# A nanobody against a YkvS family protein

The target is a YkvS family protein from the Bacillaceae, and the sequence used may represent one domain of it. The binding site consists mostly of β-strands, bordered by loops and a little helix.

Target sequence: MIKKLDRKSKAQVGEEILFTRQGKEHEGIVYKVQDNSVLVVISNDSKECLGYENNNTVVAHKNYCVLKPAKRFHN

Starting nanobody (VHH): QLQLVESGGGLVQAGGSMRLSCAASGFSDIVVIGWHRQAPGKQRELVAKILLDDPLYDDSVKGRFTISRDNTKNTVYLQMNSLKVEDTAVYYCAATTVRDGRIRHYWGQGTQVTVSS

The predicted pose of the binder on its target:
């Protein structure tokens, strides 16, 4: 599976993103798109690393890249 | 261990109905769960998914298929009505989690659905 980062795309609901916060990279799944940001679900590890109380966070559109899944070609 | 197990596939006449089930065992952090299908010689395509609490459908199945989830059993269902020959495919259960800062995708082994005219 090959992922292509798209640093200039605005994410849509269901897309996957990569963002850096407190010096570490985190991945998340977008569940809501707002005017200036997205709401994403993050792992328990990322939540604890960042000191958050839940698995949700907000990421401004300019602070993430969209991860694109590898296209499935077989069969 | 983490496992997705599909059931409910088989042979059905066009216009008929069928219900697929997918049991997700060992998961505690599913963000997306749903169904993809792959017809012979074609790419695997989304059929329906639930992102958190919101169902999403491919246009080709809207109004005919209903996805639902029983969180007490960690099971997702696909009710397929008004089946067409074009719905013939292997149907795969798929789940997406975020663990250890990474997105992970899981697939079942698939269940065959064959719609005959």
């Amino acid at each position: 599976m090959i992922k292509k980062l798209d640093r200039k795309s605005k994410a849509q609901v269901g897309e996957e993103i990569l963002f850096t916060r407190q010096g570490k990279e985190h991945e998340g799944i977008v569940y809501k798109v707002q005017d200036n940001s997205v709401l994403v679900v993050i792992s328990n590890d990322s939540k604890e690393c960042l000191g958050y109380e839940n698995n949700n966070t907000v990421v401004a559109h300019k602070n993430y890249c969209v991860l694109k899944p590898a296209k499935r070609f077989h069969n | 261990q983490l496992q997705l197990v599909e059931s409910g596939g088989g042979l059905v006449q066009a216009g008929g109905s069928m219900r697929l089930s997918c049991a997700a065992s060992g998961f505690s952090d599913i963000v997306v769960i749903g169904w993809h299908r792959q017809a012979p010689g074609k790419q695997r395509e989304l059929v329906a998914k639930i992102l958190l609490d919101d169902p999403l459908y491919d246009d080709s199945v809207k109004g005919r298929f209903t996805i639902s989830r029983d969180n007490t059993k960690n099971t997702v269902y696909l009710q397929m009505n008004s089946l067409k020959v074009e719905d013939t495919a292997v149907y795969y259960c798929a789940a997406t989690t975020v663990r250890d800062g990474r997105i992970r995708h899981y697939w079942g082994q698939g269940t065959q659905v064959t719609v005959s005219s």

Residues are numbered sequentially along each chain, without an antibody numbering scheme. The target offers a hydrophobic patch formed by Ile29, Tyr31 and Val41, alongside acidic Glu16, Glu27 and Asp45. The nanobody meets the patch with its three binding loops, CDR1, CDR2 and CDR3, and CDR3 also reaches the acidic residues.

All structures and binding effects described here are computed predictions, and none has been measured. Each design mutates the best nanobody so far, called the parent sequence, and is compared with it.

## The loops around the hydrophobic patch

The first design changes valine 31 to isoleucine in CDR1 and isoleucine 103 to leucine in CDR3. With both applied, predicted binding is greatly reduced. In the parent, Val31 rests on target Ile29 and Val41, while Ile103 lies across target Glu16, Glu27 and Ile29. The variant cannot be placed reliably on the target, suggesting that at least one position is sensitive to side-chain shape.

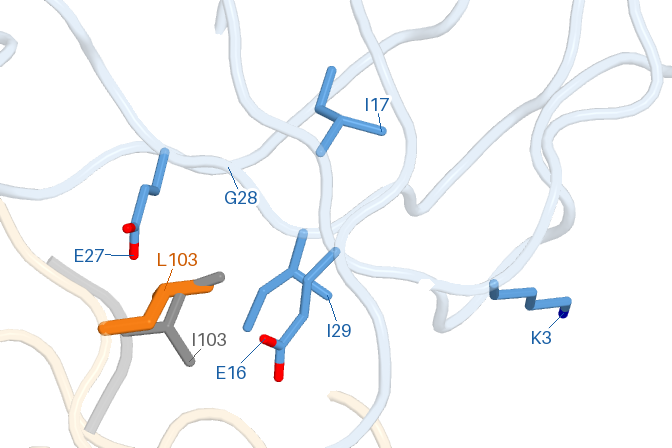
Isoleucine 103 to leucine near target Glu16, Glu27 and Ile29, with the old side chain gray, the new one orange and target residues blue. Each close-up shows one of several predicted models, with close polar atoms joined by dashes; some don't hold up in repeat predictions, and the text doesn't count them.

Valine 31 to methionine, on its own, is a large predicted loss for binding. No dependable binding geometry remains. Methionine is also hydrophobic, so the space beside target Ile29 and Val41 probably suits a short side chain.

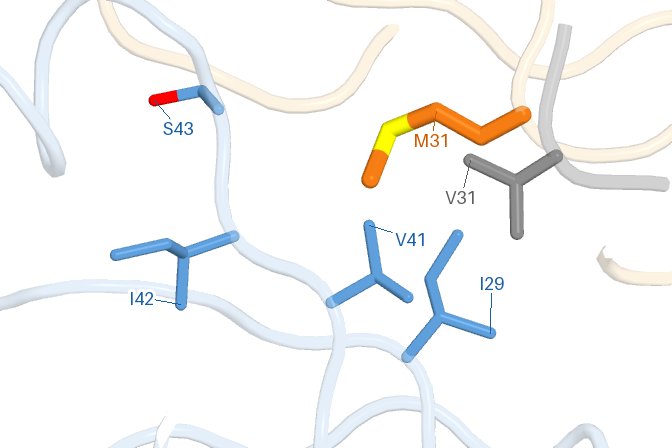
Valine 31 to methionine near target Ile29, Val41, Ile42 and Ser43.

Changing leucine 52 to isoleucine, threonine 96 to asparagine and glycine 101 to glutamate is expected to hurt binding severely. In the parent, Leu52 contacts target Tyr31 and Val41, Thr96 grazes target Glu16 and Ile29, and the Gly101 backbone hydrogen-bonds to target Glu27 and Ser43. Glutamate could crowd this close approach and repel nearby acids, but the variant's placement is uncertain and no mutation is isolated.

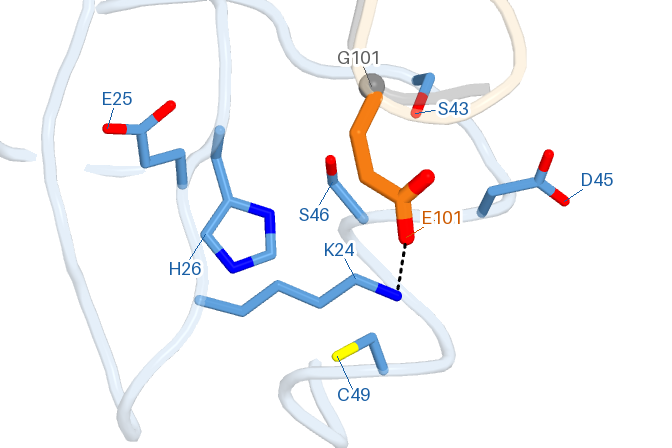
Glycine 101 to glutamate near target His26, Ser43, Asp45 and Ser46.

With leucine 51 to tyrosine applied in CDR2, modelled binding is sharply reduced. Leucine sits against target Tyr31, whereas the variant has no well-defined fit. A larger, rigid ring may be hard to accommodate there.

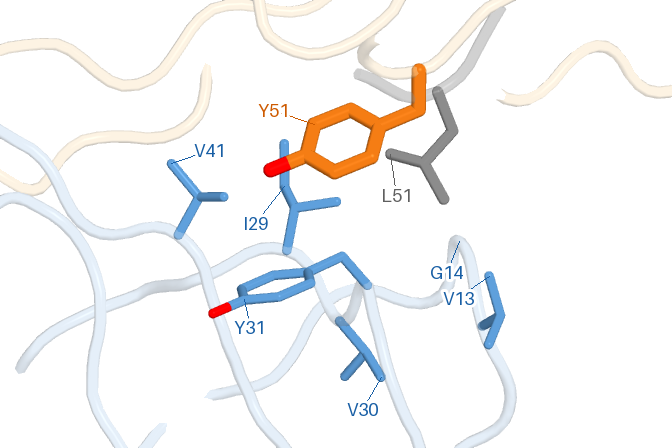
Leucine 51 to tyrosine, overlaid on the parent's pose, near target Val13, Gly14 and Tyr31.

## CDR3 and the acidic border

The combination of aspartate 54 to threonine, valine 98 to leucine and aspartate 100 to glycine is a predicted gain for binding. Leu98 keeps valine's contacts with target Ile29, Ile42 and Ser43 and also reaches Val41. Gly100 replaces a negative charge close to target Asp45 with a backbone hydrogen bond to that residue. Position 54 makes no lasting contact in either form.

Fuller packing and relief of repulsion plausibly outweigh two losses at target Glu27: its backbone hydrogen bond with binder Gly101 and its packing with binder Arg102. This design becomes the parent sequence.

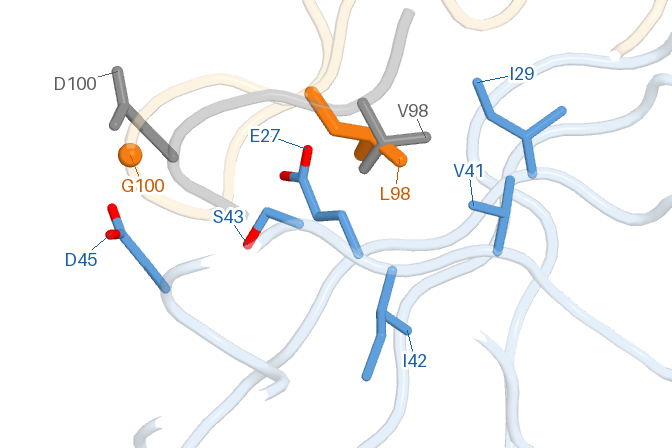
Valine 98 to leucine and aspartate 100 to glycine near target Ile29, Val41, Ser43 and Asp45.

The isoleucine 103 to arginine change is predicted to hurt binding badly. Isoleucine spans target Glu16, Glu27 and Ile29, with a backbone hydrogen bond to Glu27, while arginine yields no reliable complex. Despite the neighboring acids, nonpolar packing seems to matter more here than an opposite charge.

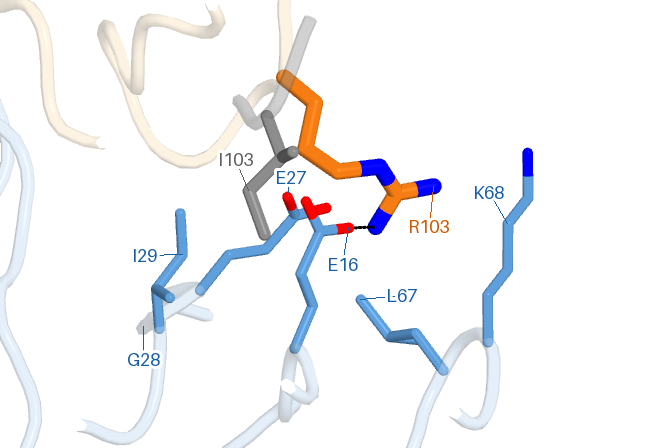
Isoleucine 103 to arginine near target Glu16, Glu27 and Ile29.

With tyrosine 57 to methionine, threonine 96 to leucine and isoleucine 103 to tyrosine applied, computed binding is greatly reduced. The variant has no clear placement. Parent Tyr57 lacks steady target contact and Thr96 only grazes the surface, so replacing the well-packed Ile103 is a likely cause, though not an isolated one.

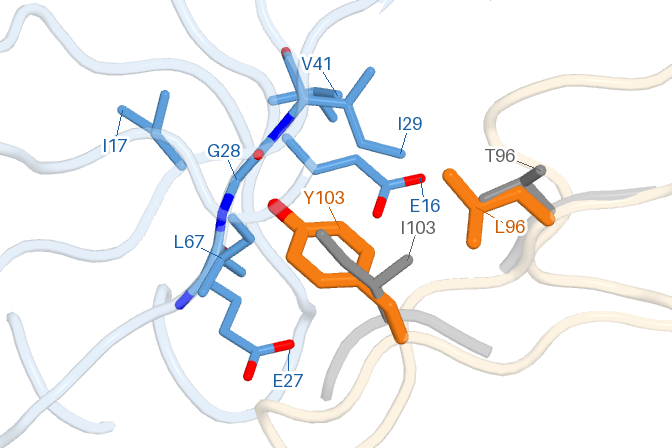
Isoleucine 103 to tyrosine and threonine 96 to leucine, overlaid on the parent's pose, near target Glu16, Glu27 and Ile29.

## CDR2 and the edge of the site

Leucine 51 to isoleucine, paired with arginine 102 to tyrosine, is a predicted loss for binding. Ile51 retains the contact with target Tyr31 and adds Val13 and Gly14, while either residue at binder position 102 only brushes target Glu27. These contacts do not explain the decline.

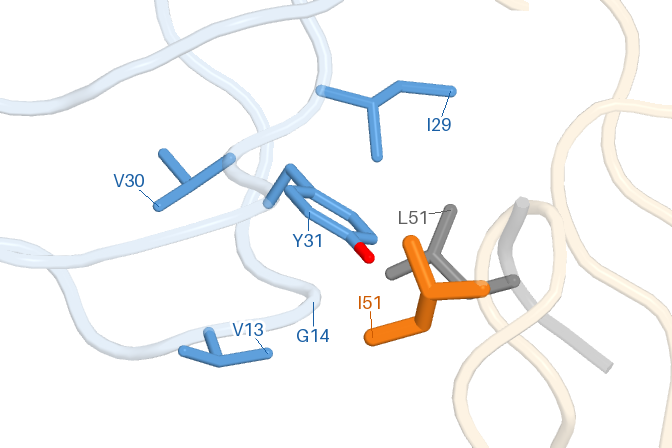
Leucine 51 to isoleucine near target Val13, Gly14 and Tyr31.

Changing valine 32 to isoleucine, lysine 49 to arginine and leucine 56 to valine is roughly neutral for predicted binding. Ile32 sits more loosely than valine on target Ile29 and brushes Gly14. Arg49 keeps a light touch on target Gly14 and adds one on Val13, while Val56 loses leucine's contact with target Val13. This edge appears to tolerate conservative changes, but they are not carried forward.

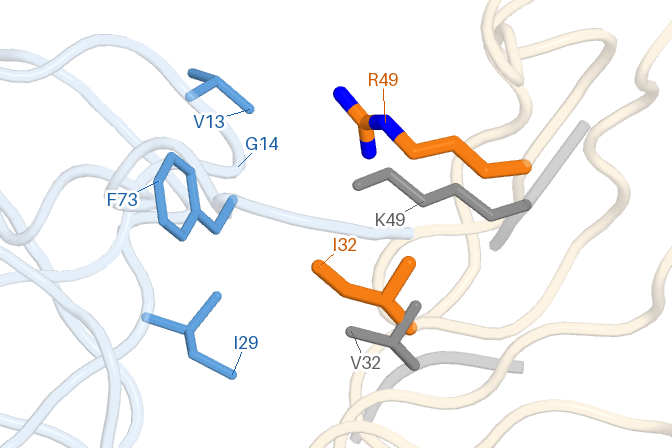
Valine 32 to isoleucine and lysine 49 to arginine near target Val13, Gly14 and Ile29.

With aspartate 53 to threonine applied in CDR2, predicted binding is enhanced. Neither residue holds a steady target contact, although binder His105 now packs against target Glu16. Removing a negative charge near an acidic site may help, but the local contacts offer no explanation. Thr53 joins the parent sequence.

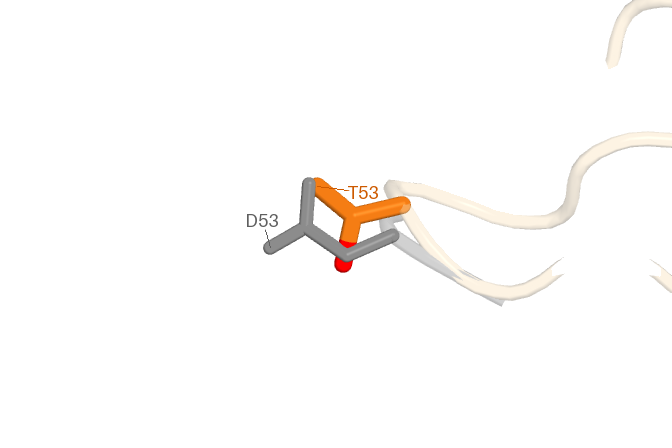
Aspartate 53 to threonine, with no target residue close enough to draw.

Leucine 51 to tyrosine together with isoleucine 103 to tyrosine is a large computed loss for binding. Rings replace the aliphatic side chains that meet target Tyr31 and Ile29, respectively, and no convincing complex emerges. This agrees with the earlier prediction for Tyr51 alone.

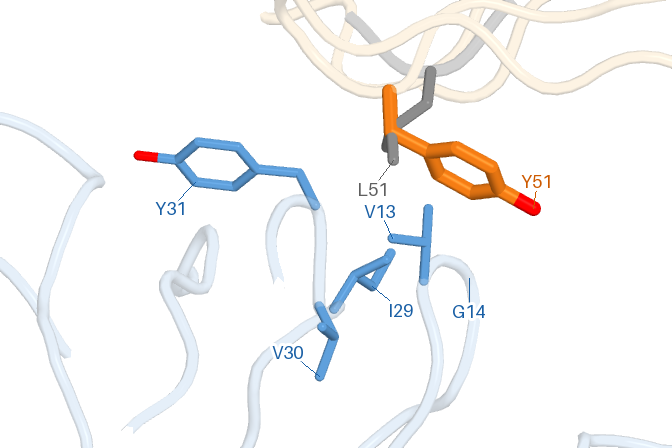
Leucine 51 to tyrosine near target Val13, Ile29 and Tyr31.

## CDR3 over the target's strands

The threonine 97 to valine change is about neutral for modelled binding. Neither of these similarly shaped residues engages the target steadily, which may explain the tolerance, although binder His105 loses its packing against target Glu16. The parent keeps threonine.

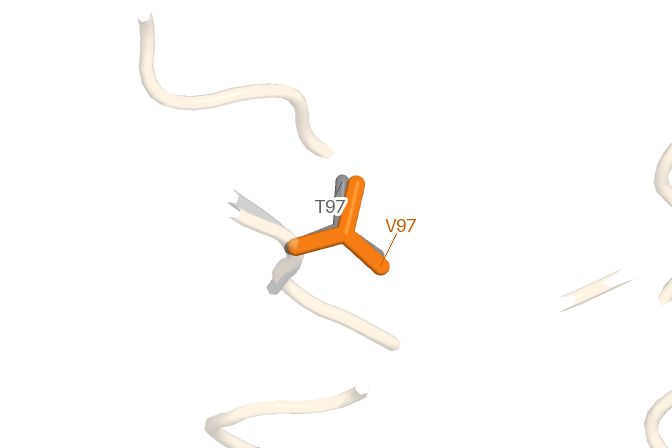
Threonine 97 to valine, with no target residue close enough to draw.

With leucine 98 to threonine, arginine 99 to tyrosine and isoleucine 103 to valine applied, expected binding is much reduced. Parent Leu98 and Ile103 both cover target Ile29, while Arg99 only skims target Asp45. Shortening both hydrophobic side chains may leave too little packing, but the variant's position is too uncertain to show this.

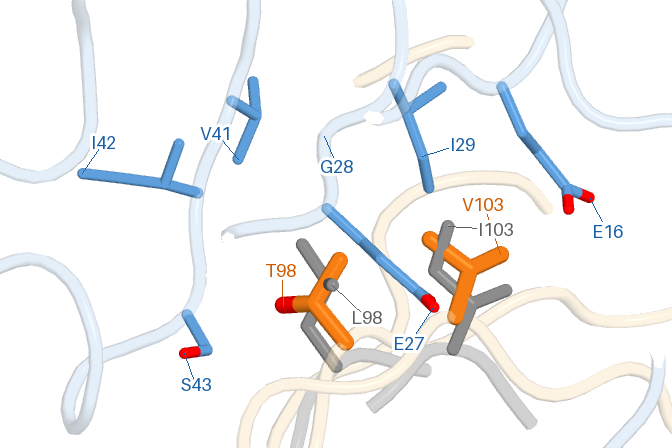
Isoleucine 103 to valine and leucine 98 to threonine near target Glu27, Ile29 and Val41.

Leucine 98 to lysine alone is a major predicted loss for binding. Leucine's fit against target Ile29, Val41, Ile42 and Ser43 gives way to an unsettled placement. Burying a charge on this largely nonpolar surface is probably costly.

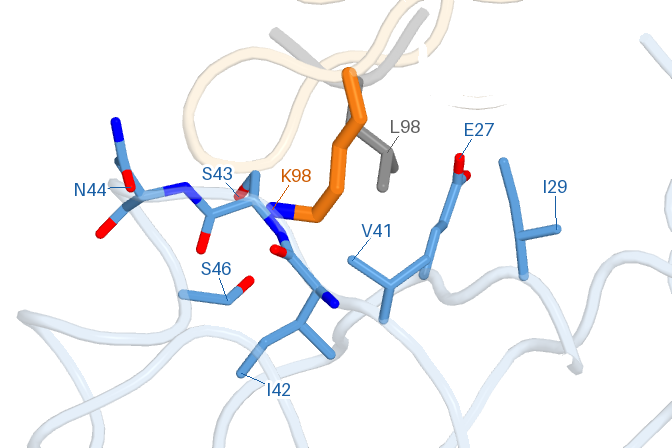
Leucine 98 to lysine, overlaid on the parent's pose, near target Ile29, Val41, Ile42 and Ser43.

## The rim and center of the patch

Changing leucine 56 to tyrosine and arginine 104 to tyrosine is predicted to help binding greatly. In CDR2, Tyr56 settles against target Val13, which leucine only brushes in this parent. Position 104 has no steady target contact before or after. Elsewhere, binder Gly101 regains its backbone hydrogen bond to target Glu27 and binder Arg102 again lies against that residue, while binder His105 does not retain its packing on target Glu16.

The broader ring at position 56 is a plausible contributor, but Tyr104 could act by shaping CDR3. Both mutations enter the parent sequence.

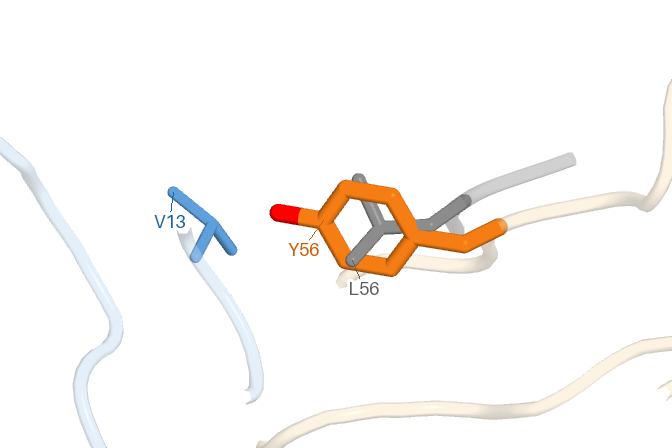
Leucine 56 to tyrosine beside target Val13.

With leucine 98 to serine applied, predicted binding is strongly reduced. Serine touches target Ser43 and hydrogen-bonds to its backbone, but gives up target Ile29, Val41 and Ile42. New contacts appear elsewhere: binder Leu52 with target Val41, binder Ile103 with target Gly28, and a backbone hydrogen bond between binder His105 and target Arg72. These apparently cannot replace leucine's hydrophobic coverage.

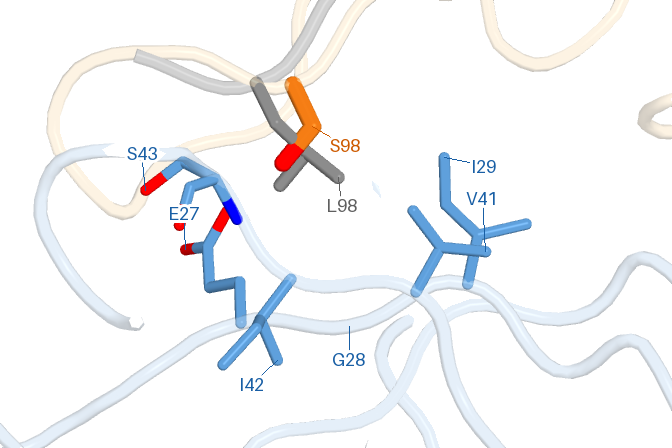
Leucine 98 to serine near target Ile29, Val41, Ile42 and Ser43.

The combination of lysine 49 to aspartate, leucine 51 to lysine and leucine 52 to lysine is a large modelled loss for binding. In the parent, Lys49 grazes target Gly14 and both leucines lean on target Tyr31. The variant finds no reliable fit, perhaps because charges replace that ring's nonpolar partners, though the mutations cannot be judged separately.

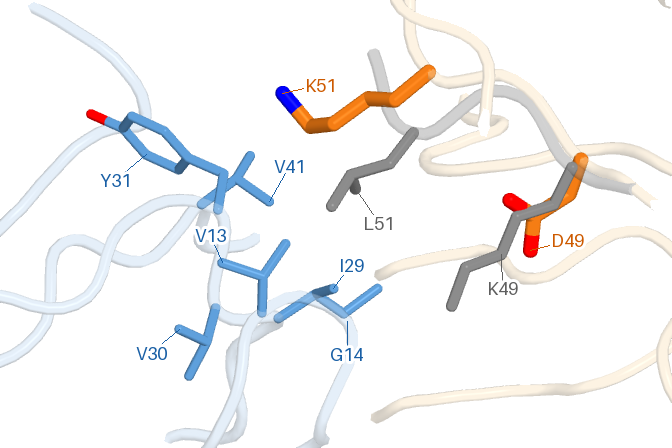
Leucine 51 to lysine and lysine 49 to aspartate, overlaid on the parent's pose, near target Val13, Gly14 and Tyr31.

## The interface as a whole

The best design carries Thr53, Thr54, Tyr56, Leu98, Gly100 and Tyr104. It is predicted to bind far better than the starting nanobody, and its interface is modelled with confidence.

Final sequence: QLQLVESGGGLVQAGGSMRLSCAASGFSDIVVIGWHRQAPGKQRELVAKILLTTPYYDDSVKGRFTISRDNTKNTVYLQMNSLKVEDTAVYYCAATTLRGGRIYHYWGQGTQVTVSS

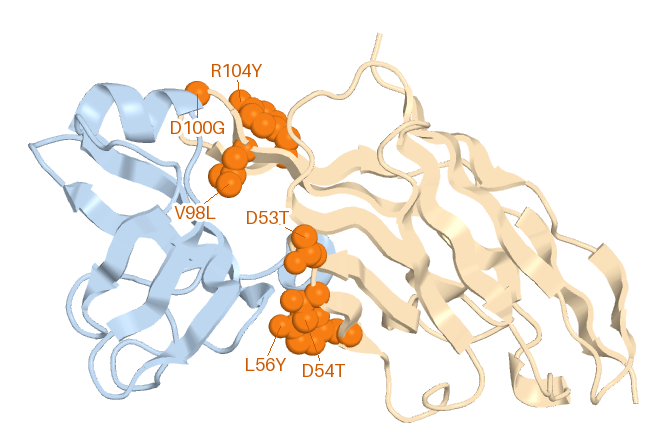
The final complex, with the target pale blue, the binder pale orange and side chains that differ from the start as orange spheres.

The predictions favor closely fitted aliphatic side chains over the target's hydrophobic patch. Binder Leu98 and Ile103, supported by Val31 and Val32, surround target Ile29, while binder Leu51 and Leu52 meet target Tyr31. At the rim, an aromatic residue fits at binder position 56 against target Val13, although its predicted benefit is seen only together with Tyr104.

Along the acidic border, the favored design relies largely on hydrogen bonds. The backbones of binder Gly100, Gly101 and Ile103 between them engage target Asp45, Ser43 and Glu27, and binder His105 bonds to target Glu16. The predictions also favor shedding binder aspartates, a benefit isolated only at position 53.

The clearest substitutions to avoid in the binder, each unfavorable alone in the predictions, are methionine at 31, tyrosine at 51, lysine or serine at 98, and arginine at 103. Every design that replaces Ile103 fares far worse, as does the one placing glutamate at 101, so both positions merit caution even where accompanying mutations obscure the cause.